# Substitutions in a minibinder against a Pseudomonas metallo-endopeptidase

The target is an ImmA/IrrE family metallo-endopeptidase from Pseudomonas.

Target sequence: MSVQKATSKAGKILDLCWDGRLPVNPKALAENLLVRDYGREHGEKIPVVVKARSSQRLEGASGQARLRHDDEDGWYYLCEFNRDEISYRTRFTIAHELGHVVLGHVTDERSPKRDTTFTNDDPDERYANAFAAALLMPEKFVRKLYRSARDIQELADAFGVSTAAMRFRLRNLGII

Starting binder sequence: MQLFPDTPLGRILTRLVLAGLMPLAEAAGLVPRGPERLIDPDDNENDDDAARTLRRLRRRQRLSEAGAPDEYAMYVIDND

Co-folded model of the target and the binder:
Amino acid sequence: MSVQKATSKAGKILDLCWDGRLPVNPKALAENLLVRDYGREHGEKIPVVVKARSSQRLEGASGQARLRHDDEDGWYYLCEFNRDEISYRTRFTIAHELGHVVLGHVTDERSPKRDTTFTNDDPDERYANAFAAALLMPEKFVRKLYRSARDIQELADAFGVSTAAMRFRLRNLGII
Amino acid sequence: MQLFPDTPLGRILTRLVLAGLMPLAEAAGLVPRGPERLIDPDDNENDDDAARTLRRLRRRQRLSEAGAPDEYAMYVIDND
């Protein structure tokens, strides 16, 4: 797995089913997907459910992703995010958890990784972050809007992300 | 999806996006309305909220696989 594979996956999802509106709605994108497990012989197609939770219920975490089974409707991925955080944080969290799902980081019924701290030593966290950045800040739109934006705050607001995330994206794209 | 073209309308839409005024463009009929909410009204009320959403998505999946219109379409992605 590489950062480029993660960003390519984000681009593919946008090409498949993004409505072209900013800010990107990662919940709507997730609900358009059927995730097929790589390497499984039959390749079951598994939907993604995205739900808001209180900070108390998440024990202070920003979000989590896990694979669940419903007796009636079968397997599903459950991406949960902390409703008590501000919108650009919750948007990034949903994209991050979707990244874990579509990059194969979520396995059968294992306890979810708590998403309260990102470490540079966990490559899965780096890949999920790269996926989320590329999903929420599509390169063509970043390059186009950067030329017209007055400052980084205006650009970040258009994408619905923090200025830190926007600055990091601009550096990674070689724009700044 | 294509970027807004470098036309008078495209430049207006670009400025509206940057100004956070996409709802105005929607009201004017310049772009279609889209889904807006990250939080459903029923989220976090109890554990069955996920089951209700799953039921809806599985119904949508059946329609998509039966060739229903694009508004129900679902897309396969591998998790590699």

All structures and binding effects described here come from computation, not from experiment.

1. Asn44Phe/Leu54Asp is made on the starting binder, which serves as the template until a variant improves on it. Loop residue Asn44 grazes the target's Ala52 and Arg53, while Leu54, in helix 3, rests against target Asp70, Asp73 and Tyr76. The pair is predicted to destabilize the complex strongly and is dropped. Phe44 makes little contact, and Asp54 puts a negative charge beside both target aspartates. Repulsion is a likely cause, though neither substitution is tested alone.

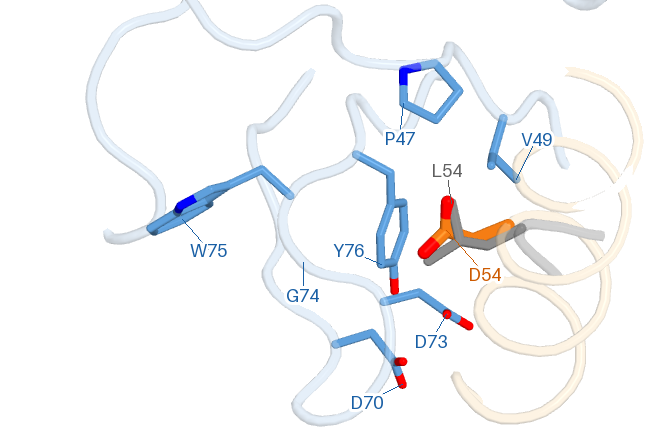
Leu54Asp near target Asp70, Asp73 and Tyr76, with the old side chain gray, the new one orange and target residues blue. These views use one predicted model apiece and draw its polar contacts as dashes; the discussion ignores those that don't recur across predictions.

2. Asp78Thr alters a strand residue that forms a salt bridge with target Arg36 and a backbone hydrogen bond to target Lys9. The change is computed to be neutral, and the template stays. Threonine keeps the backbone bond and loses the bridge, which suggests that this charge pair contributes little.

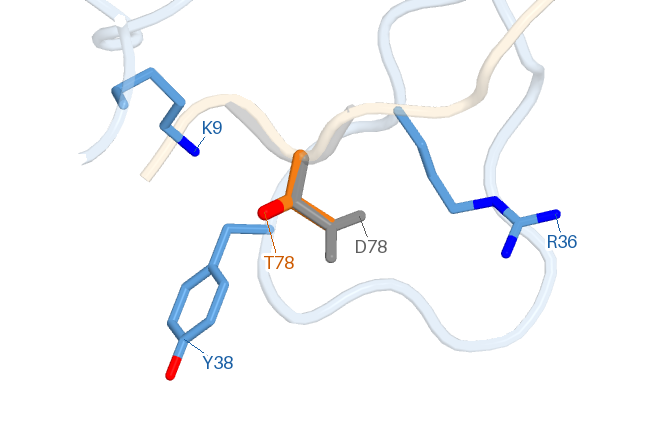
Asp78Thr with target Lys9, Arg36 and Tyr38.

3. Ala50Trp enlarges a helix 3 residue that only brushes target Val49, Lys51, Tyr76 and Leu78. Predicted stability is about the same, so alanine remains. Tryptophan reaches target Asp70 and Tyr76, but binder Asp47 loses its salt bridge to target Arg57. Gains and losses may cancel.

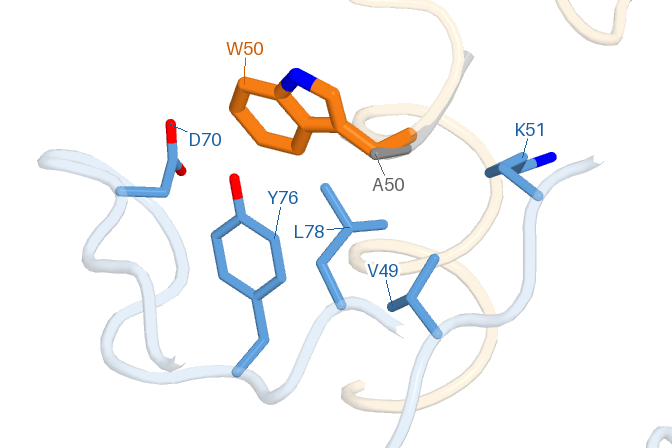
Ala50Trp among target Val49, Lys51, Asp70, Tyr76 and Leu78.

4. Thr14Gly/Glu45Asp changes a helix 1 threonine that skims target Leu145 and a loop glutamate with no lasting partner. The variant is computed to be favorable and becomes the template. Gly14 stays marginal, whereas Asp45 hydrogen-bonds to target Ser54 and, through its backbone, to target Arg57. The shorter acid probably lets the loop settle against this polar patch, although Gly14 may share the credit.

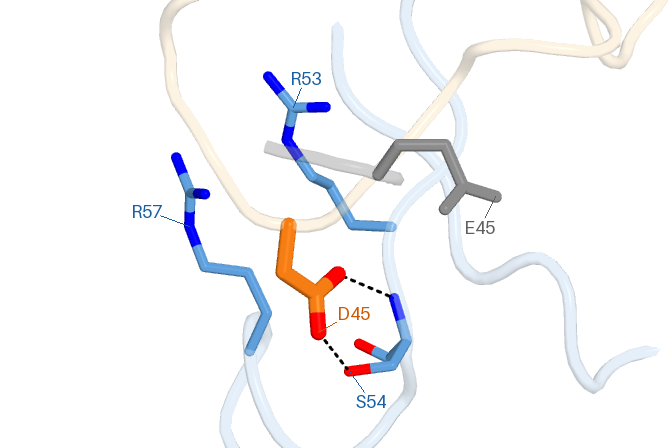
Glu45Asp near target Arg53, Ser54 and Arg57, with the old binder overlaid on the new pose.

5. Leu18Ile reshapes a helix 1 side chain lying against target Leu145, Ser148, Ala149, Glu154 and Leu155. The computed effect is negligible, and leucine is retained. Isoleucine holds no persistent contact, so the contacts do not explain why the change is tolerated.

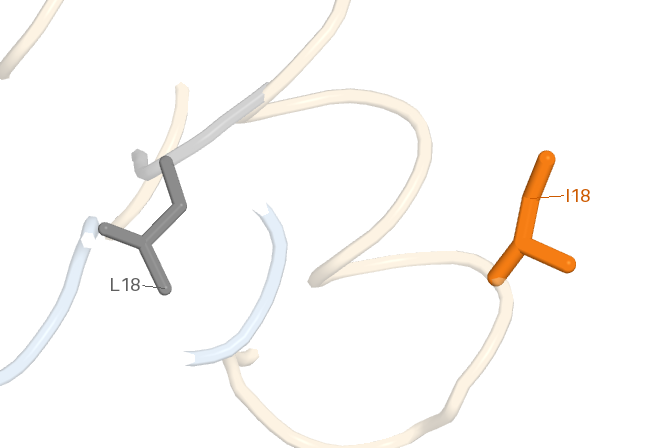
Leu18Ile, with the old binder overlaid on the new pose and no target residue near enough to draw.

6. Leu38Phe/Asp80Pro changes two loop positions. Leu38 nestles against target Arg91 and Ile94, with its backbone bonded to target Lys27. Terminal Asp80 pairs with target Lys9 and touches Lys5 and Tyr38. Computed to be strongly unfavorable, the variant is discarded. Phe38 and its binder neighbor Ile39 both lose their contacts, while Pro80 shifts to target Met1, Leu103 and Gly104. The aromatic ring may fit poorly where leucine sat, but proline could also contribute.

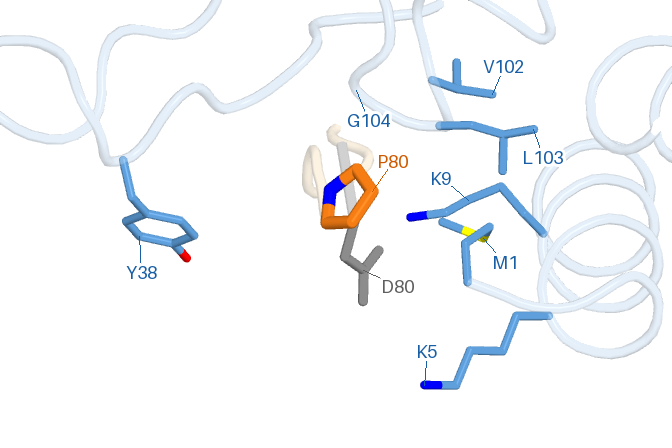
Asp80Pro with target Met1, Lys5, Lys9, Tyr38, Leu103 and Gly104.

7. Asn44Phe/Arg58Glu replaces an asparagine whose backbone bonds to target Arg53, along with an arginine in helix 3. Arg58 forms a salt bridge with target Glu44, leans on Pro47 and hydrogen-bonds to the target backbone at Lys45, Asp73 and Trp75. The pair is predicted to destabilize the complex and is not kept. Phe44 retains the backbone bond, but Glu58 loses the arginine's network and sits near target Asp73. Charge reversal is the likelier cause, since glutamate cannot donate those hydrogen bonds and should repel nearby acids.

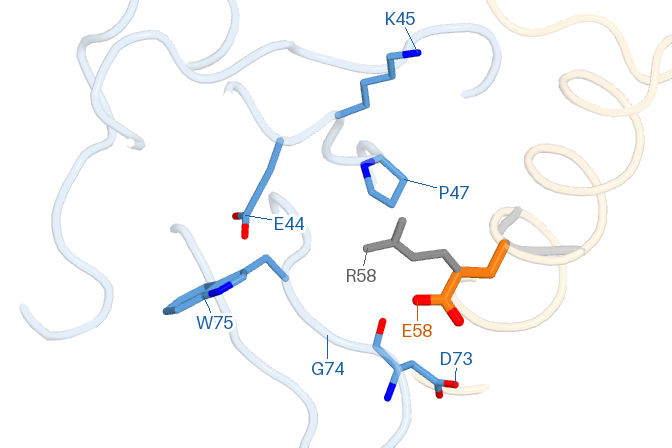
Arg58Glu with target Glu44, Lys45, Pro47, Asp73 and Trp75.

8. Asp80Gln removes the side-chain charge that pairs with target Lys9, beside target Lys5 and Tyr38. Predicted stability hardly moves, and the template stands. Glutamine only grazes Lys9 and Tyr38, so the salt bridge appears dispensable. Its loss alone is therefore unlikely to explain variant 6.

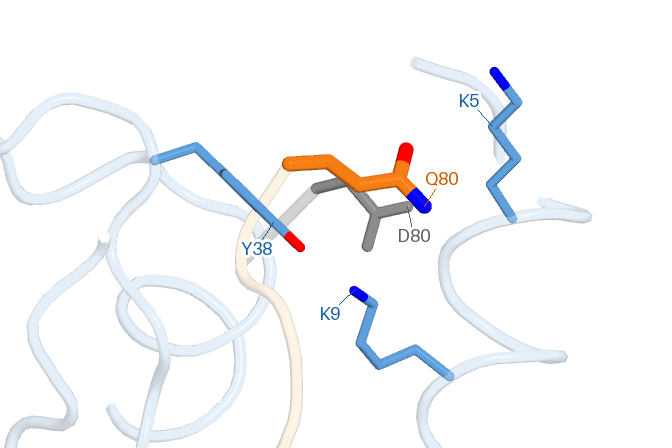
Asp80Gln beside target Lys5, Lys9 and Tyr38.

9. Arg15Tyr/Ile77Gly alters helix 1 and the binder's strand. Arg15 pairs with target Glu154 and bonds to the backbone of Ser148, close to Arg150. Ile77 sits among target Lys9, Lys12, Ile13, Leu33 and Val35, while its backbone pairs with target Leu34 and Arg36. This variant is predicted to destabilize the complex greatly and is set aside. Tyr15 finds no stable partner, and Gly77 keeps only the backbone bonds. Glycine removes hydrophobic packing and may loosen the strand, as binder Asn79 also loses contacts. That cost cannot be separated from the loss of Arg15.

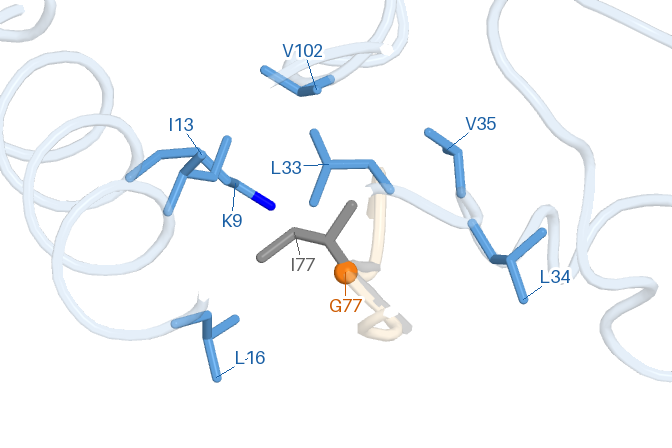
Ile77Gly among target Lys9, Ile13, Leu33, Leu34 and Val35.

10. Phe4Gln/Glu65Gln replaces a loop phenylalanine touching target Leu145 and a helix 3 glutamate skimming target Lys45. The result is computed to be neutral and is not carried forward. Neither glutamine engages the target consistently. Both positions may be peripheral, or new contacts elsewhere, such as binder Asp47 with target Arg53, may compensate.

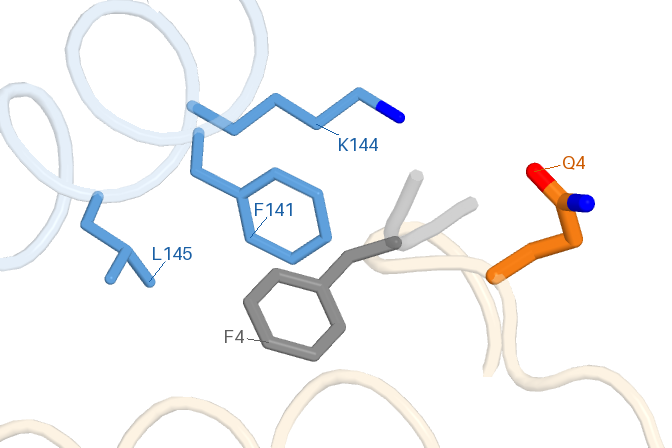
Phe4Gln with target Phe141, Lys144 and Leu145.

11. Leu3Asp puts a charge where a loop leucine meets target Lys140 and Phe141. The complex is predicted to be about as stable as before, leaving the template unchanged. Aspartate gives up both contacts, suggesting that this packing near the binder's N terminus matters little.

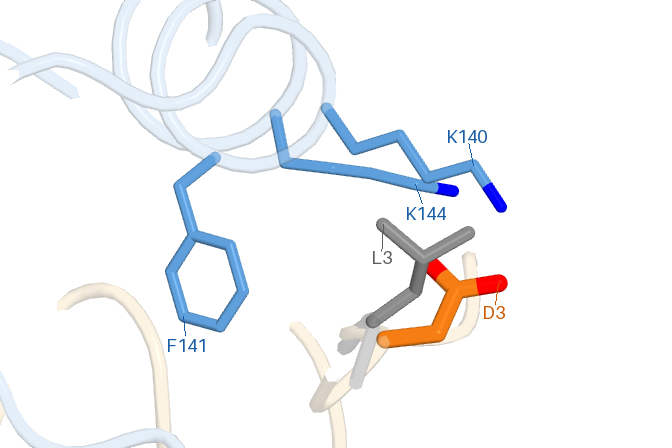
Leu3Asp with target Lys140, Phe141 and Lys144.

12. Leu54Ile/Arg58Phe returns to helix 3, where Leu54 touches target Asp70, Asp73 and Tyr76, and Arg58 bonds to target Glu44 and the nearby backbone. The combination is computed to be unfavorable and is dropped. Ile54 preserves leucine's contacts. Phe58 lies against target Pro47, Asp73 and Gly74 but makes none of the polar bonds. Together with variant 7, this suggests that arginine's bonding matters here, though neither variant isolates it.

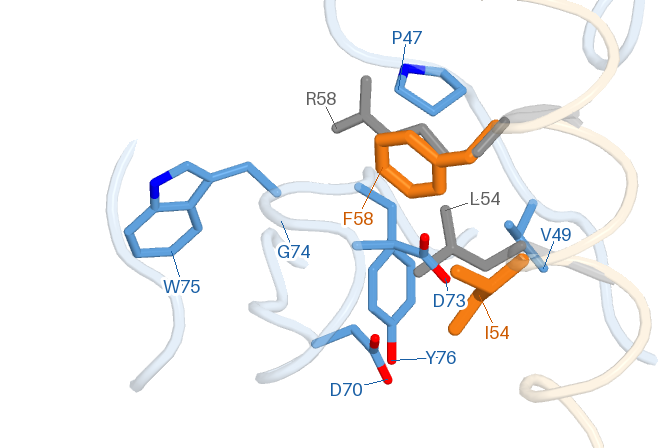
Leu54Ile/Arg58Phe with target Pro47, Asp70, Asp73, Gly74 and Tyr76.

13. Met1Asp/Asp49Trp changes the first residue, which touches target Phe141, and a helix 3 aspartate that rests on target Lys51 and pairs with Arg53. The variant is predicted to destabilize the complex, so the template stays. Asp1 makes only glancing contacts, while Trp49 meets target Val50 and Lys51 without the salt bridge. Binder Asp40 also loses its bridge to target Lys27. The bulky ring may disturb the binder's neighboring acidic loop, although a role for Asp1 cannot be excluded.

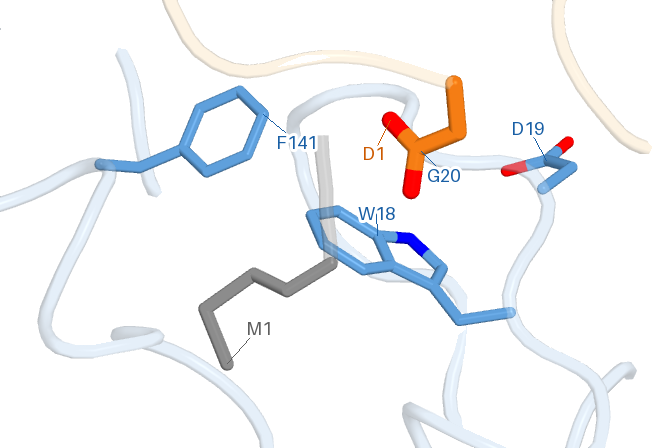
Met1Asp with target Trp18, Asp19, Gly20 and Phe141, the old binder overlaid on the new pose.

14. Gly29Ala adds a methyl group at a helix 2 position with no consistent target contact. It is predicted to stabilize the complex, and this variant becomes the template. Ala29 only brushes target Gly20 and Arg21, but binder Pro8 now meets target Asp157, and binder Leu9 meets target Leu22 and Ala158. Alanine favors helices more than glycine does, so the benefit may be indirect, with a firmer helix 2 helping to position helix 1.

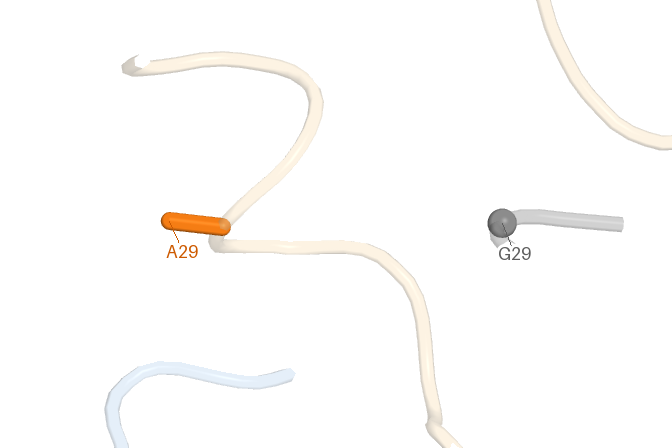
Gly29Ala, with the old binder superimposed on the new pose and no target residue within drawing range.

15. Glu26Lys reverses a helix 2 charge that pairs with target Lys144. The substitution is computed to be neutral and is not adopted. Lys26 now lies near a like charge, and perhaps flexible side chains and surrounding water soften the repulsion.

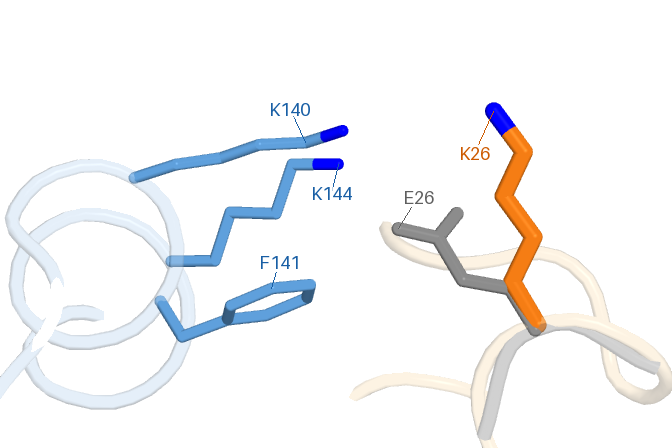
Glu26Lys near target Lys140, Phe141 and Lys144.

16. Asn44Thr/Asn46Asp changes two loop residues: Asn44 bonds through its backbone to target Arg53, and Asn46 grazes target Arg53 and Arg57. Predicted stability is essentially unchanged, and both asparagines stay. Thr44 keeps the backbone bond, while Asp46 forms no salt bridge with either arginine, which may be why the extra charge brings no gain.

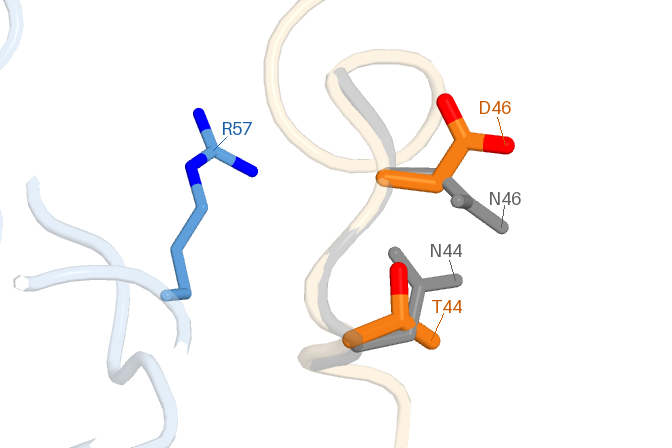
Asn44Thr/Asn46Asp with target Arg57.

17. Leu21Thr shortens a loop side chain lying against target Arg147. The change is computed to be neither favorable nor unfavorable, and the template is retained. Threonine scarcely reaches the arginine, suggesting that this contact adds little.

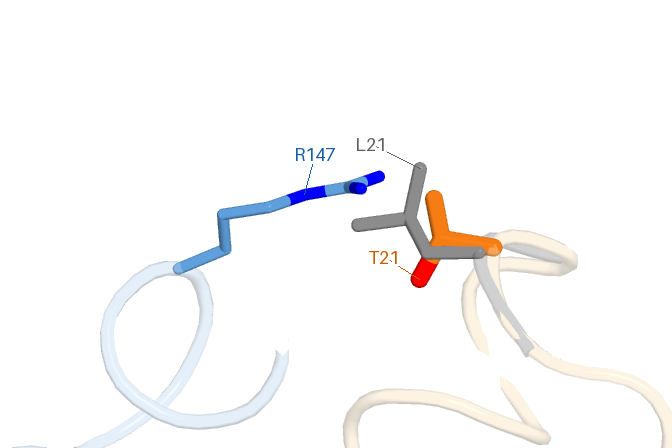
Leu21Thr beside target Arg147.

The best design carries Thr14Gly/Gly29Ala/Glu45Asp, from variants 4 and 14, and is computed to be far more favorable than the starting binder.

Final binder sequence: MQLFPDTPLGRILGRLVLAGLMPLAEAAALVPRGPERLIDPDDNDNDDDAARTLRRLRRRQRLSEAGAPDEYAMYVIDND

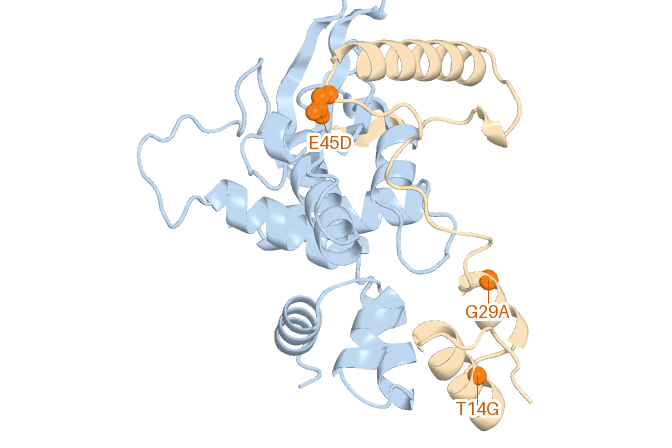
The final complex, with the target pale blue, the binder pale orange and side chains that differ from the start as orange spheres.

The predictions favor a binder that spans several patches of this target. Its strand pairs with target Leu34 and Arg36 and supplies a hydrophobic side chain at Ile77. Helix 3 offers Arg58 to target Glu44 and the adjacent backbone, aliphatic Leu54 to target Tyr76, and acidic Asp49 to target Arg53. Binder Leu38 fits against target Arg91 and Ile94, and binder Arg15 pairs with target Glu154. Support for each of these comes from paired substitutions, so their individual importance is inferred.

The predicted gains come with a short, hydrogen-bonding acid at binder position 45, introduced alongside Gly14, and a helix-favoring alanine at 29. Binder positions 3, 4, 18, 21, 26, 46, 50, 65 and 78 tolerate the substitutions tried without benefit. The predictions argue against acids at binder positions 54 and 58, aromatic replacements at 15, 38, 49 and 58, and removal of the side chain at 77.